# A minibinder against an Onchocercidae SAM domain-containing protein

The starting design is a 71-residue minibinder that lays two helices against a helical region of its target, a SAM domain-containing protein from Onchocercidae. All structures and binding outcomes here come from computation, not experiment.

Target (possibly a single domain): MEVNSLTELLSRLKLEKYIEIFENENIDLNLFLELNDADLTEIGIKAFGPRKKMLNVIQQYRTDGTLILCTNDVKPVPSPYIKETGQSESHSHQVTNELMECQQRLAECQQELKQARSLLNEHRSTLNSISEACRHSRKIAYAMLQEIRQANGVSSTLEKDILAVIKNIDNILMRMLELPQQ

Starting design: NDLADIFDRIMTALMTIIKKSKNIKIRISALKLLKELMDIALKFGGKIDKKKLKKIKKEAEKLVEEFKKEQ

Computed backbone of the complex, before any changes:
């Protein structure tokens, strides 16, 4: 079964919600196959994913003259490259190479993640040490505040300065809780 | 650097306390706190001027010793 209308093509691509846009612009299948990215954007196809799907179909048609999703009688049973052509050795070799490259990239990414996780653990240990030191400093500052409040003739400026020190130590402690893990 | 700004504000306030407090106990405590916070700031690394911190610490110690002699 061949696809002879834009409505049927968009339905098979699960892009039915864009059918009205093309109908309003009087764009048939032949004209659709001539559109570029700017054209699709101008008529209202602003979502990147649907637009890319349309462009891929258009580009495939320009490359080999086929609409890969042209038939509703095509069962997904045929594997496109393993069962259909005498080129299976060349395509199988190319697919195997691409799989090996993908597997290598995955392994490299996994190793990078493992290394990042190790650095994160070291960072966490350092932050814990700093947090304890900050808590000790806070106790000293609070003791200073209590001493000042017990003394006669205490300047409001001195009390204000000590309160600011305590507040800023608390800011450091809060920042350490919010630091991103690396 | 926001953390460097926070430490600068703390150091400034502590130097003010050391210079203006009439209470020797408070001056000594502020010096101890300054020393501990400088050590913490150095552990964060980065943009804290170690020469400036060392100079501030030395100045603060001198002021505390002068106050002790005046008593």
């Amino acid at each position: 079964m061949e696809v002879n209308s834009l409505t049927e093509l968009l339905s098979r691509l699960k892009l039915e919600k864009y059918i009205e846009i093309f109908e309003n612009e009087n764009i048939d299948l032949n004209l659709f196959l001539e559109l570029n990215d700017a054209d699709l954007t101008e008529i209202g196809i602003k979502a990147f994913g649907p637009r890319k799907k349309m462009l891929n179909v258009i580009q495939q048609y320009r490359t080999d003259g086929t609409l890969i999703l042209c038939t509703n009688d095509v069962k997904p049973v045929p594997s496109p490259y393993i069962k259909e052509t005498g080129q299976s050795e060349s395509h199988s070799h190319q697919v195997t190479n691409e799989l090996m490259e993908c597997q290598q990239r995955l392994a490299e990414c996994q190793q990078e993640l493992k290394q990042a996780r190790s650095l994160l653990n070291e960072h966490r240990s350092t932050l814990n040490s700093i947090s304890e030191a900050c808590r000790h400093s806070r106790k000293i500052a609070y003791a200073m505040l209590q001493e000042i409040r017990q003394a006669n003739g205490v300047s409001s400026t001195l009390e204000k300065d000590i309160l600011a020190v305590i507040k800023n130590i608390d800011n450091i402690l809060m920042r350490m809780l919010e630091l991103p893990q690396q | 650097n926001d953390l460097a700004d926070i430490f600068d504000r703390i150091m400034t306030a502590l130097m003010t306390i050391i210079k203006k407090s009439k209470n020797i106990k408070i001056r000594i405590s502020a010096l101890k706190l300054l020393k501990e916070l400088m050590d913490i700031a150095l552990k964060f690394g980065g943009k804290i001027d170690k020469k400036k911190l060392k100079k501030i610490k030395k100045e603060a110690e001198k002021l505390v010793e002068e106050f002790k002699k005046e008593q």

Binder helix 1 follows the target from L158 to R175, while helix 2 covers I130 to I148 and reaches I172 and M176. The interface is largely hydrophobic, with a salt bridge from binder D2 to target R175 and hydrogen bonds from binder E36 to target H136 and S137. Each variant makes one change to the current lead, initially the starting design.

## 1. L33I

Binder L33, in helix 2, rests against target S137, I140 and A141. The binder bearing L33I is predicted to bind less well than the current lead. It cannot be placed reliably on the target, so contacts offer no explanation, though isoleucine's similar size points toward shape.

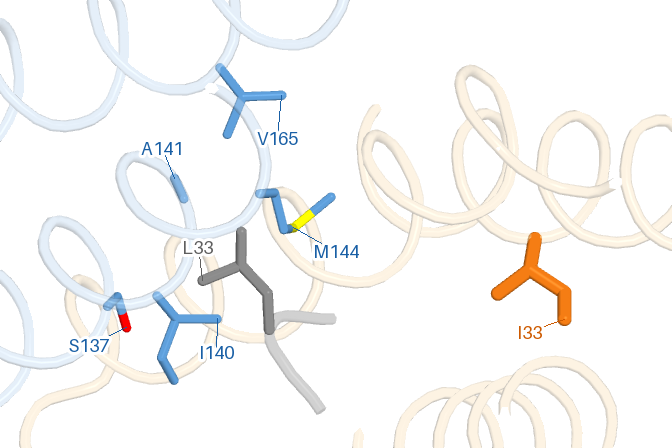
L33I overlaid on the lead's pose near target S137, I140 and A141, with the old side chain gray, the new one orange and target residues blue. Throughout, dashed lines are the polar contacts of just the one model drawn; the description keeps to bonds found in a majority of the models.

## 2. K43G

Binder K43, late in helix 2, lies against target I130. With K43G in place, the model suggests weaker binding. No dependable pose emerges. Glycine removes the carbon chain that covers I130 and may also loosen the helix.

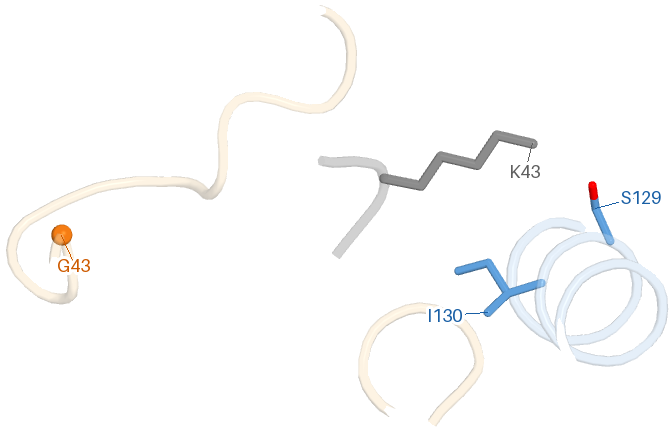
K43G overlaid on the lead's pose, beside target S129 and I130.

## 3. L33Y

This change puts tyrosine where binder L33 meets target S137, I140 and A141. Should the binder carry L33Y, its predicted affinity falls. Its placement is uncertain, but a bulky ring may not fit this close to the target helix.

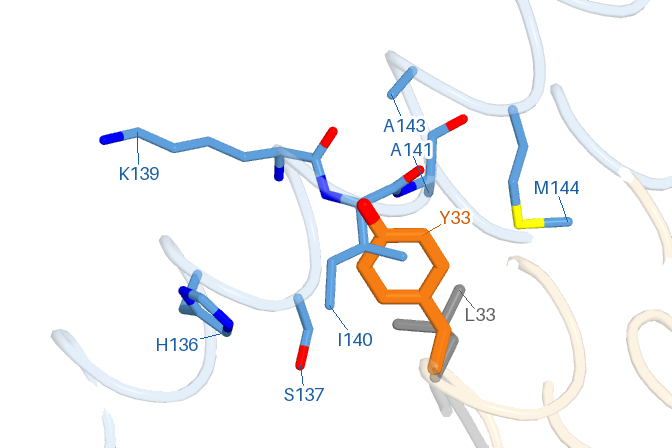
L33Y overlaid on the lead's pose, near target S137, I140, A141 and M144.

## 4. F7Y

Binder F7, in helix 1, touches target I172. For the F7Y variant, binding is expected to decrease. The model settles on no trustworthy arrangement. The added hydroxyl may be costly in nonpolar surroundings without a hydrogen-bond partner.

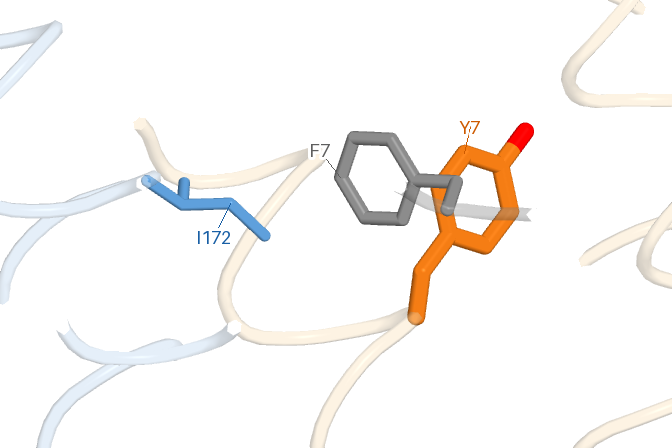
F7Y overlaid on the lead's pose, with target I172.

## 5. D2W

Binder D2, at the start of helix 1, leans on target R175 and forms a salt bridge with it. The D2W binder is modelled as sticking less well than the current lead. Its position is unresolved. Tryptophan cannot supply the charge pairing, a plausible cause of the loss.

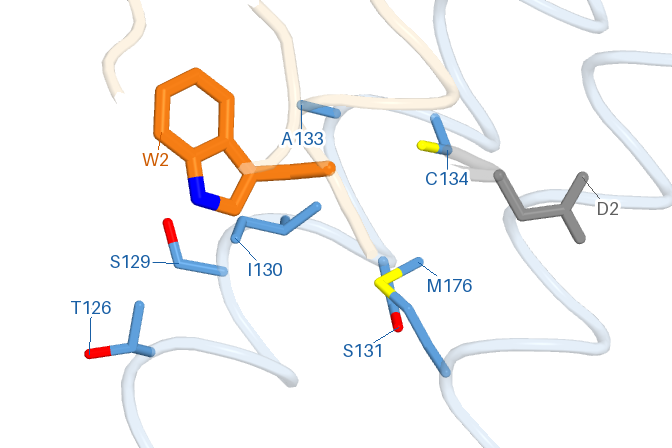
D2W overlaid on the lead's pose, with target residues including I130, A133, C134 and M176.

## 6. S21I

Binder S21, in the loop between helices 1 and 2, only grazes target L158. With isoleucine here, computed binding is worse. No reliable complex shows whether the larger side chain reaches L158. The loop may need a small or polar residue to make its turn.

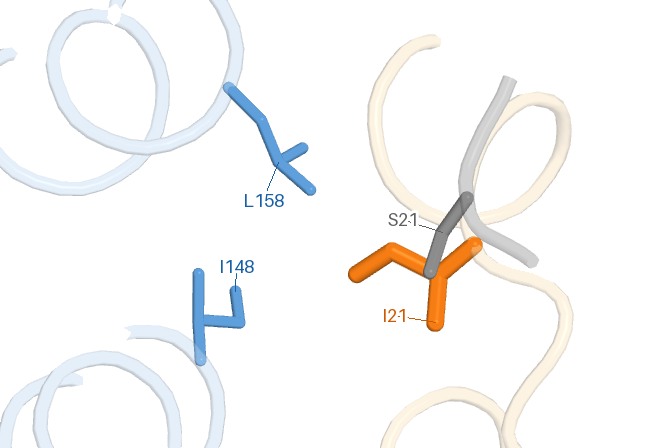
S21I with target I148 and L158.

## 7. I10K

Binder I10, midway along helix 1, sits against target V165 and N168. Should it become lysine, affinity is predicted to drop. The binding mode is uncertain, but the likely cost is a charge in place of hydrophobic packing.

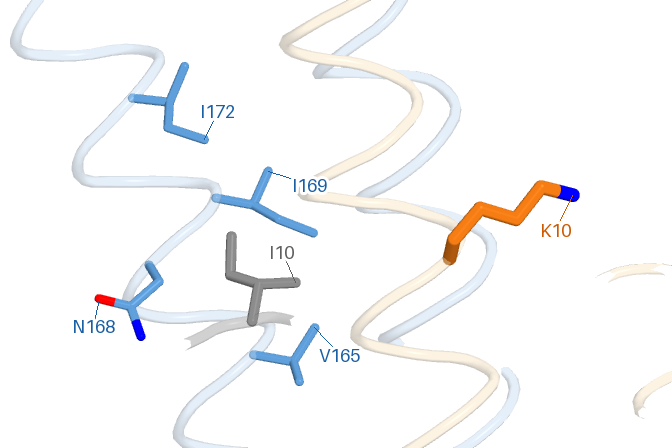
I10K overlaid on the lead's pose, among target V165, N168, I169 and I172.

## 8. I10V

Valine shortens the same binder isoleucine, next to target V165 and N168, by one carbon. Binding is expected to decrease relative to the current lead. Again there is no dependable pose. Taken with I10K, this suggests the site needs both nonpolar character and enough bulk.

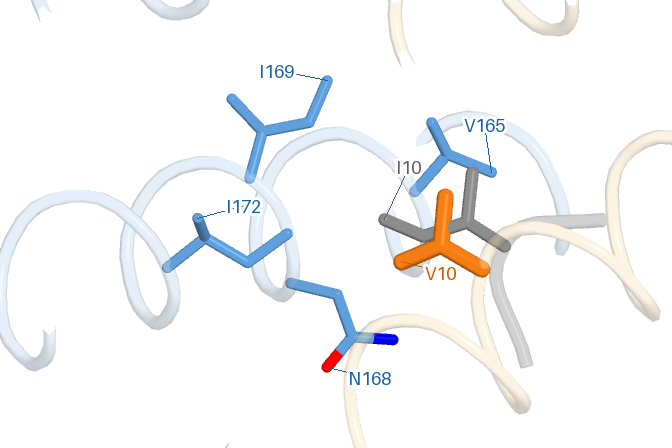
I10V among target V165, N168, I169 and I172.

## 9. L14V

Binder L14, in helix 1, contacts target V165. The binder bearing L14V is predicted to hold the target less well. It is not docked with any certainty. Valine is shorter and less favorable in helices, so it may fit V165 less closely.

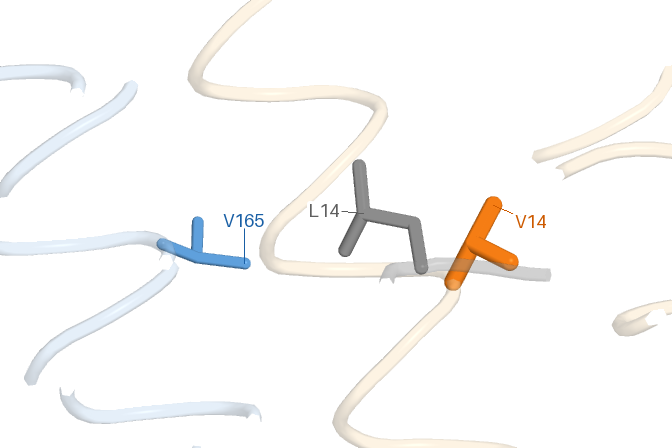
L14V overlaid on the lead's pose, opposite target V165.

## 10. L37M

Binder L37, in helix 2, makes only glancing contact with target S137 and I169. With L37M in place, predicted binding is far better, and this variant becomes the current lead. M37 now presses against I169. Its long, flexible, unbranched side chain probably reaches hydrophobic surface that leucine only skims.

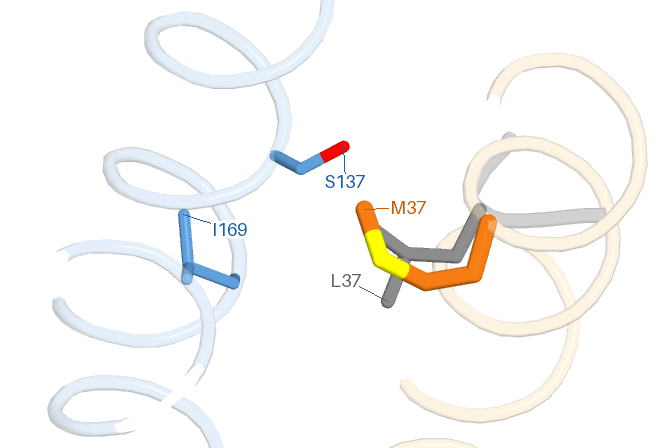
L37M with target S137 and I169.

## 11. L33V

In the lead carrying M37, valine replaces binder L33, which touches target S137, I140 and A141. Computed affinity rises, making L37M/L33V the current lead.

V33 keeps S137 and I140 but leaves A141. Binder N23 gains a hydrogen bond to target E147, and binder E36 settles against target H136. Meanwhile, binder I17 and I26 lose target M144, and binder F44 loses target I172. A smaller side chain may let helix 2 seat differently, which would fit the poorer predictions for the larger isoleucine and tyrosine, although both were tried without M37.

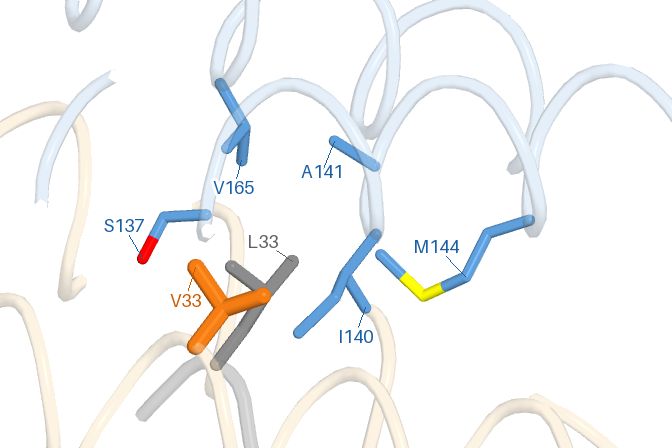
L33V near target S137, I140 and A141.

## 12. I40L

Binder I40, in helix 2, covers target A133 and C134. For the I40L variant, binding is expected to stay about level, and the change is not kept. L40 retains A133 and trades C134 for target I130. Binder M37 loses target I169, and binder K43 loses both I130 and a hydrogen bond to target S129. The patch seems to accept either isomer, with the new packing perhaps offsetting the losses.

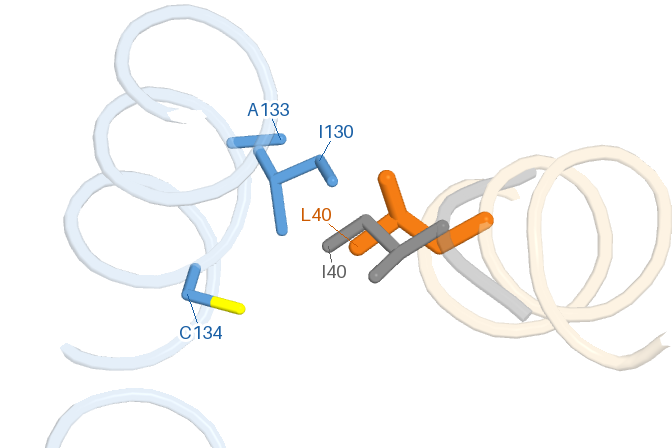
I40L with target I130, A133 and C134.

## 13. T16N

Binder T16, late in helix 1, lies against target D161. The binder bearing T16N is predicted to stick better, and L37M/L33V/T16N becomes the current lead.

N16 itself only brushes D161. Instead, binder A13 moves against that aspartate and binder K20 forms a salt bridge with it, while binder I26 regains target M144. The benefit is probably indirect: removing threonine's branched side chain may let its neighbors approach D161.

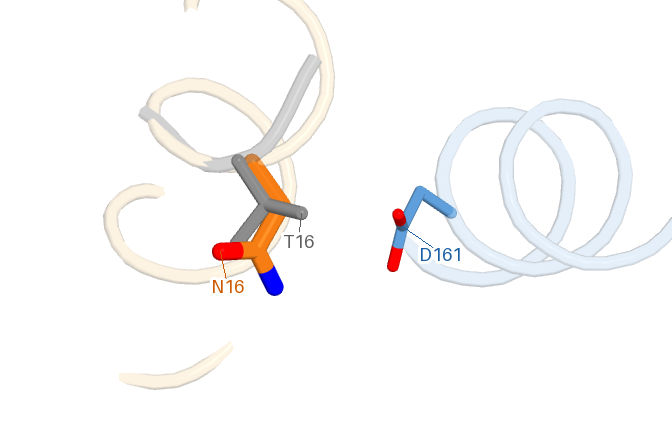
T16N beside target D161.

## 14. I26L

Binder I26, early in helix 2, touches target M144 and I148. With I26L in place, the model indicates weaker binding than for the current lead. L26 keeps both partners and adds target L158, and binder I17 reaches M144, but binder M37 loses target C134. The contacts do not clearly explain the result, though a gain at this end may disturb packing farther along the helix.

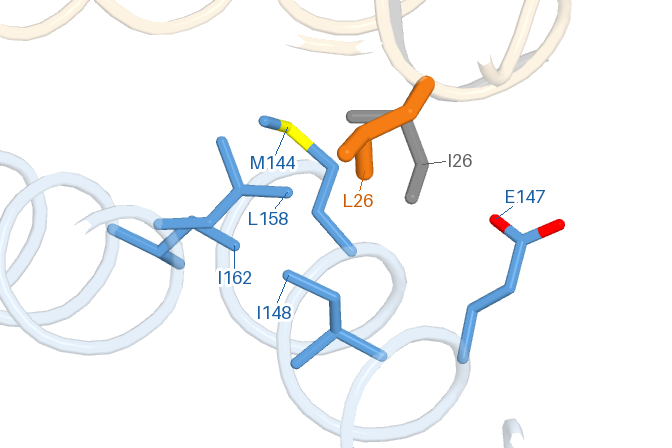
I26L among target M144, I148 and L158.

## 15. I6L

Binder I6, in helix 1, fits against target N168, N171, I172 and R175. Should the binder carry I6L, its modelled affinity falls. L6 keeps the other partners but loses R175. Binder N1 gains a backbone hydrogen bond to R175, while the binder's D2 salt bridge breaks and its M37 leaves target C134. Isoleucine's shape may help position R175 for that charge pair.

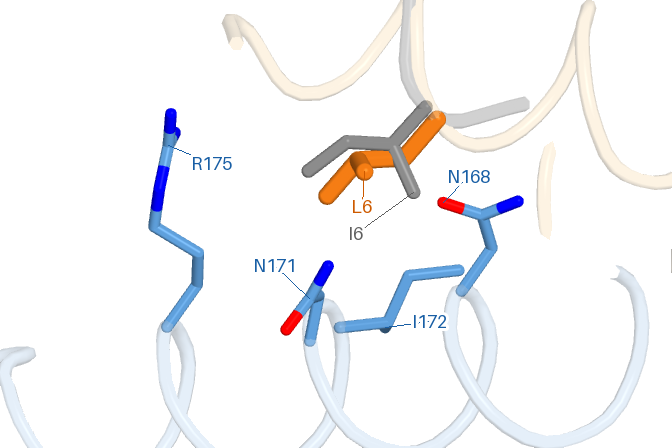
I6L with target N168, N171, I172 and R175.

## 16. L14Y

Tyrosine replaces binder L14, which rests on target V165. Binding is expected to decrease sharply relative to the current lead. No credible pose is found. The large ring probably crowds the interface, and together with L14V this suggests a site suited to leucine's size and shape.

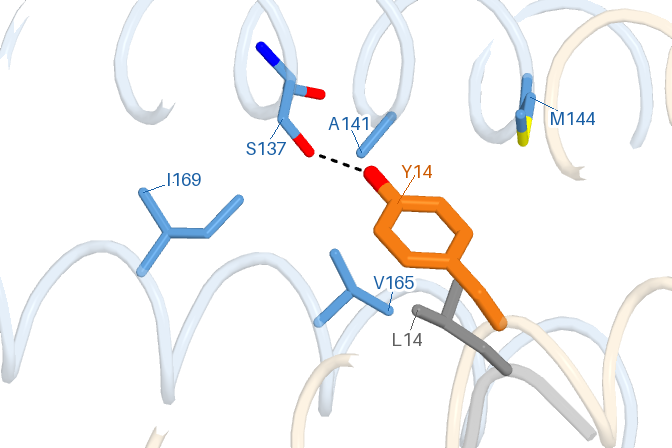
L14Y overlaid on the lead's pose, near target M144, V165 and I169.

## The final design

The best design overall carries T16N/L33V/L37M. It is predicted to bind far better than the starting design, with a confidently modelled interface.

Final sequence: NDLADIFDRIMTALMNIIKKSKNIKIRISALKVLKEMMDIALKFGGKIDKKKLKKIKKEAEKLVEEFKKEQ

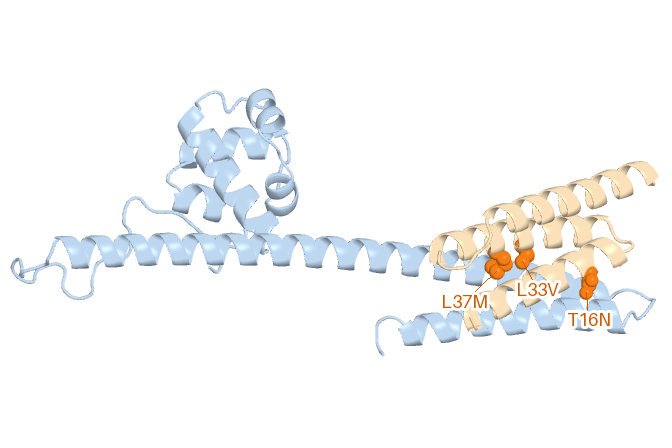
The final complex, with the target pale blue, the binder pale orange and the side chains that differ from the start as orange spheres.

## What this target wants from a binder

The predictions favor closely fitted hydrophobic side chains at the center. The largest gain comes from methionine at binder position 37, which ends up touching target C134 and I169. Alongside it, compact valine is favored at 33, facing target S137 and I140. Position 40 accepts isoleucine or leucine over target I130 and A133, whereas 26 prefers isoleucine against target M144 and I148. On helix 1, binder I6, F7, I10 and L14 cover the target from V165 to R175, and each outperforms the replacements tried.

Around this core, the models favor keeping binder D2 paired with target R175 and binder K43 beside target S129 and I130. Asparagine is favored at 16, apparently because it lets binder K20 pair with target D161. Binder E36 also hydrogen-bonds to target H136 and S137, though it was never varied.

The predictions argue against tyrosine at binder positions 7, 14 and 33, lysine at 10, valine at 10 or 14, glycine at 43, tryptophan at 2 and isoleucine at 21. Most of these were tried only on the starting design and lack a reliable pose, so their explanations are tentative. Even swaps between leucine and isoleucine lower predicted binding at 6, 26 and 33, suggesting that shape matters here as well as hydrophobicity.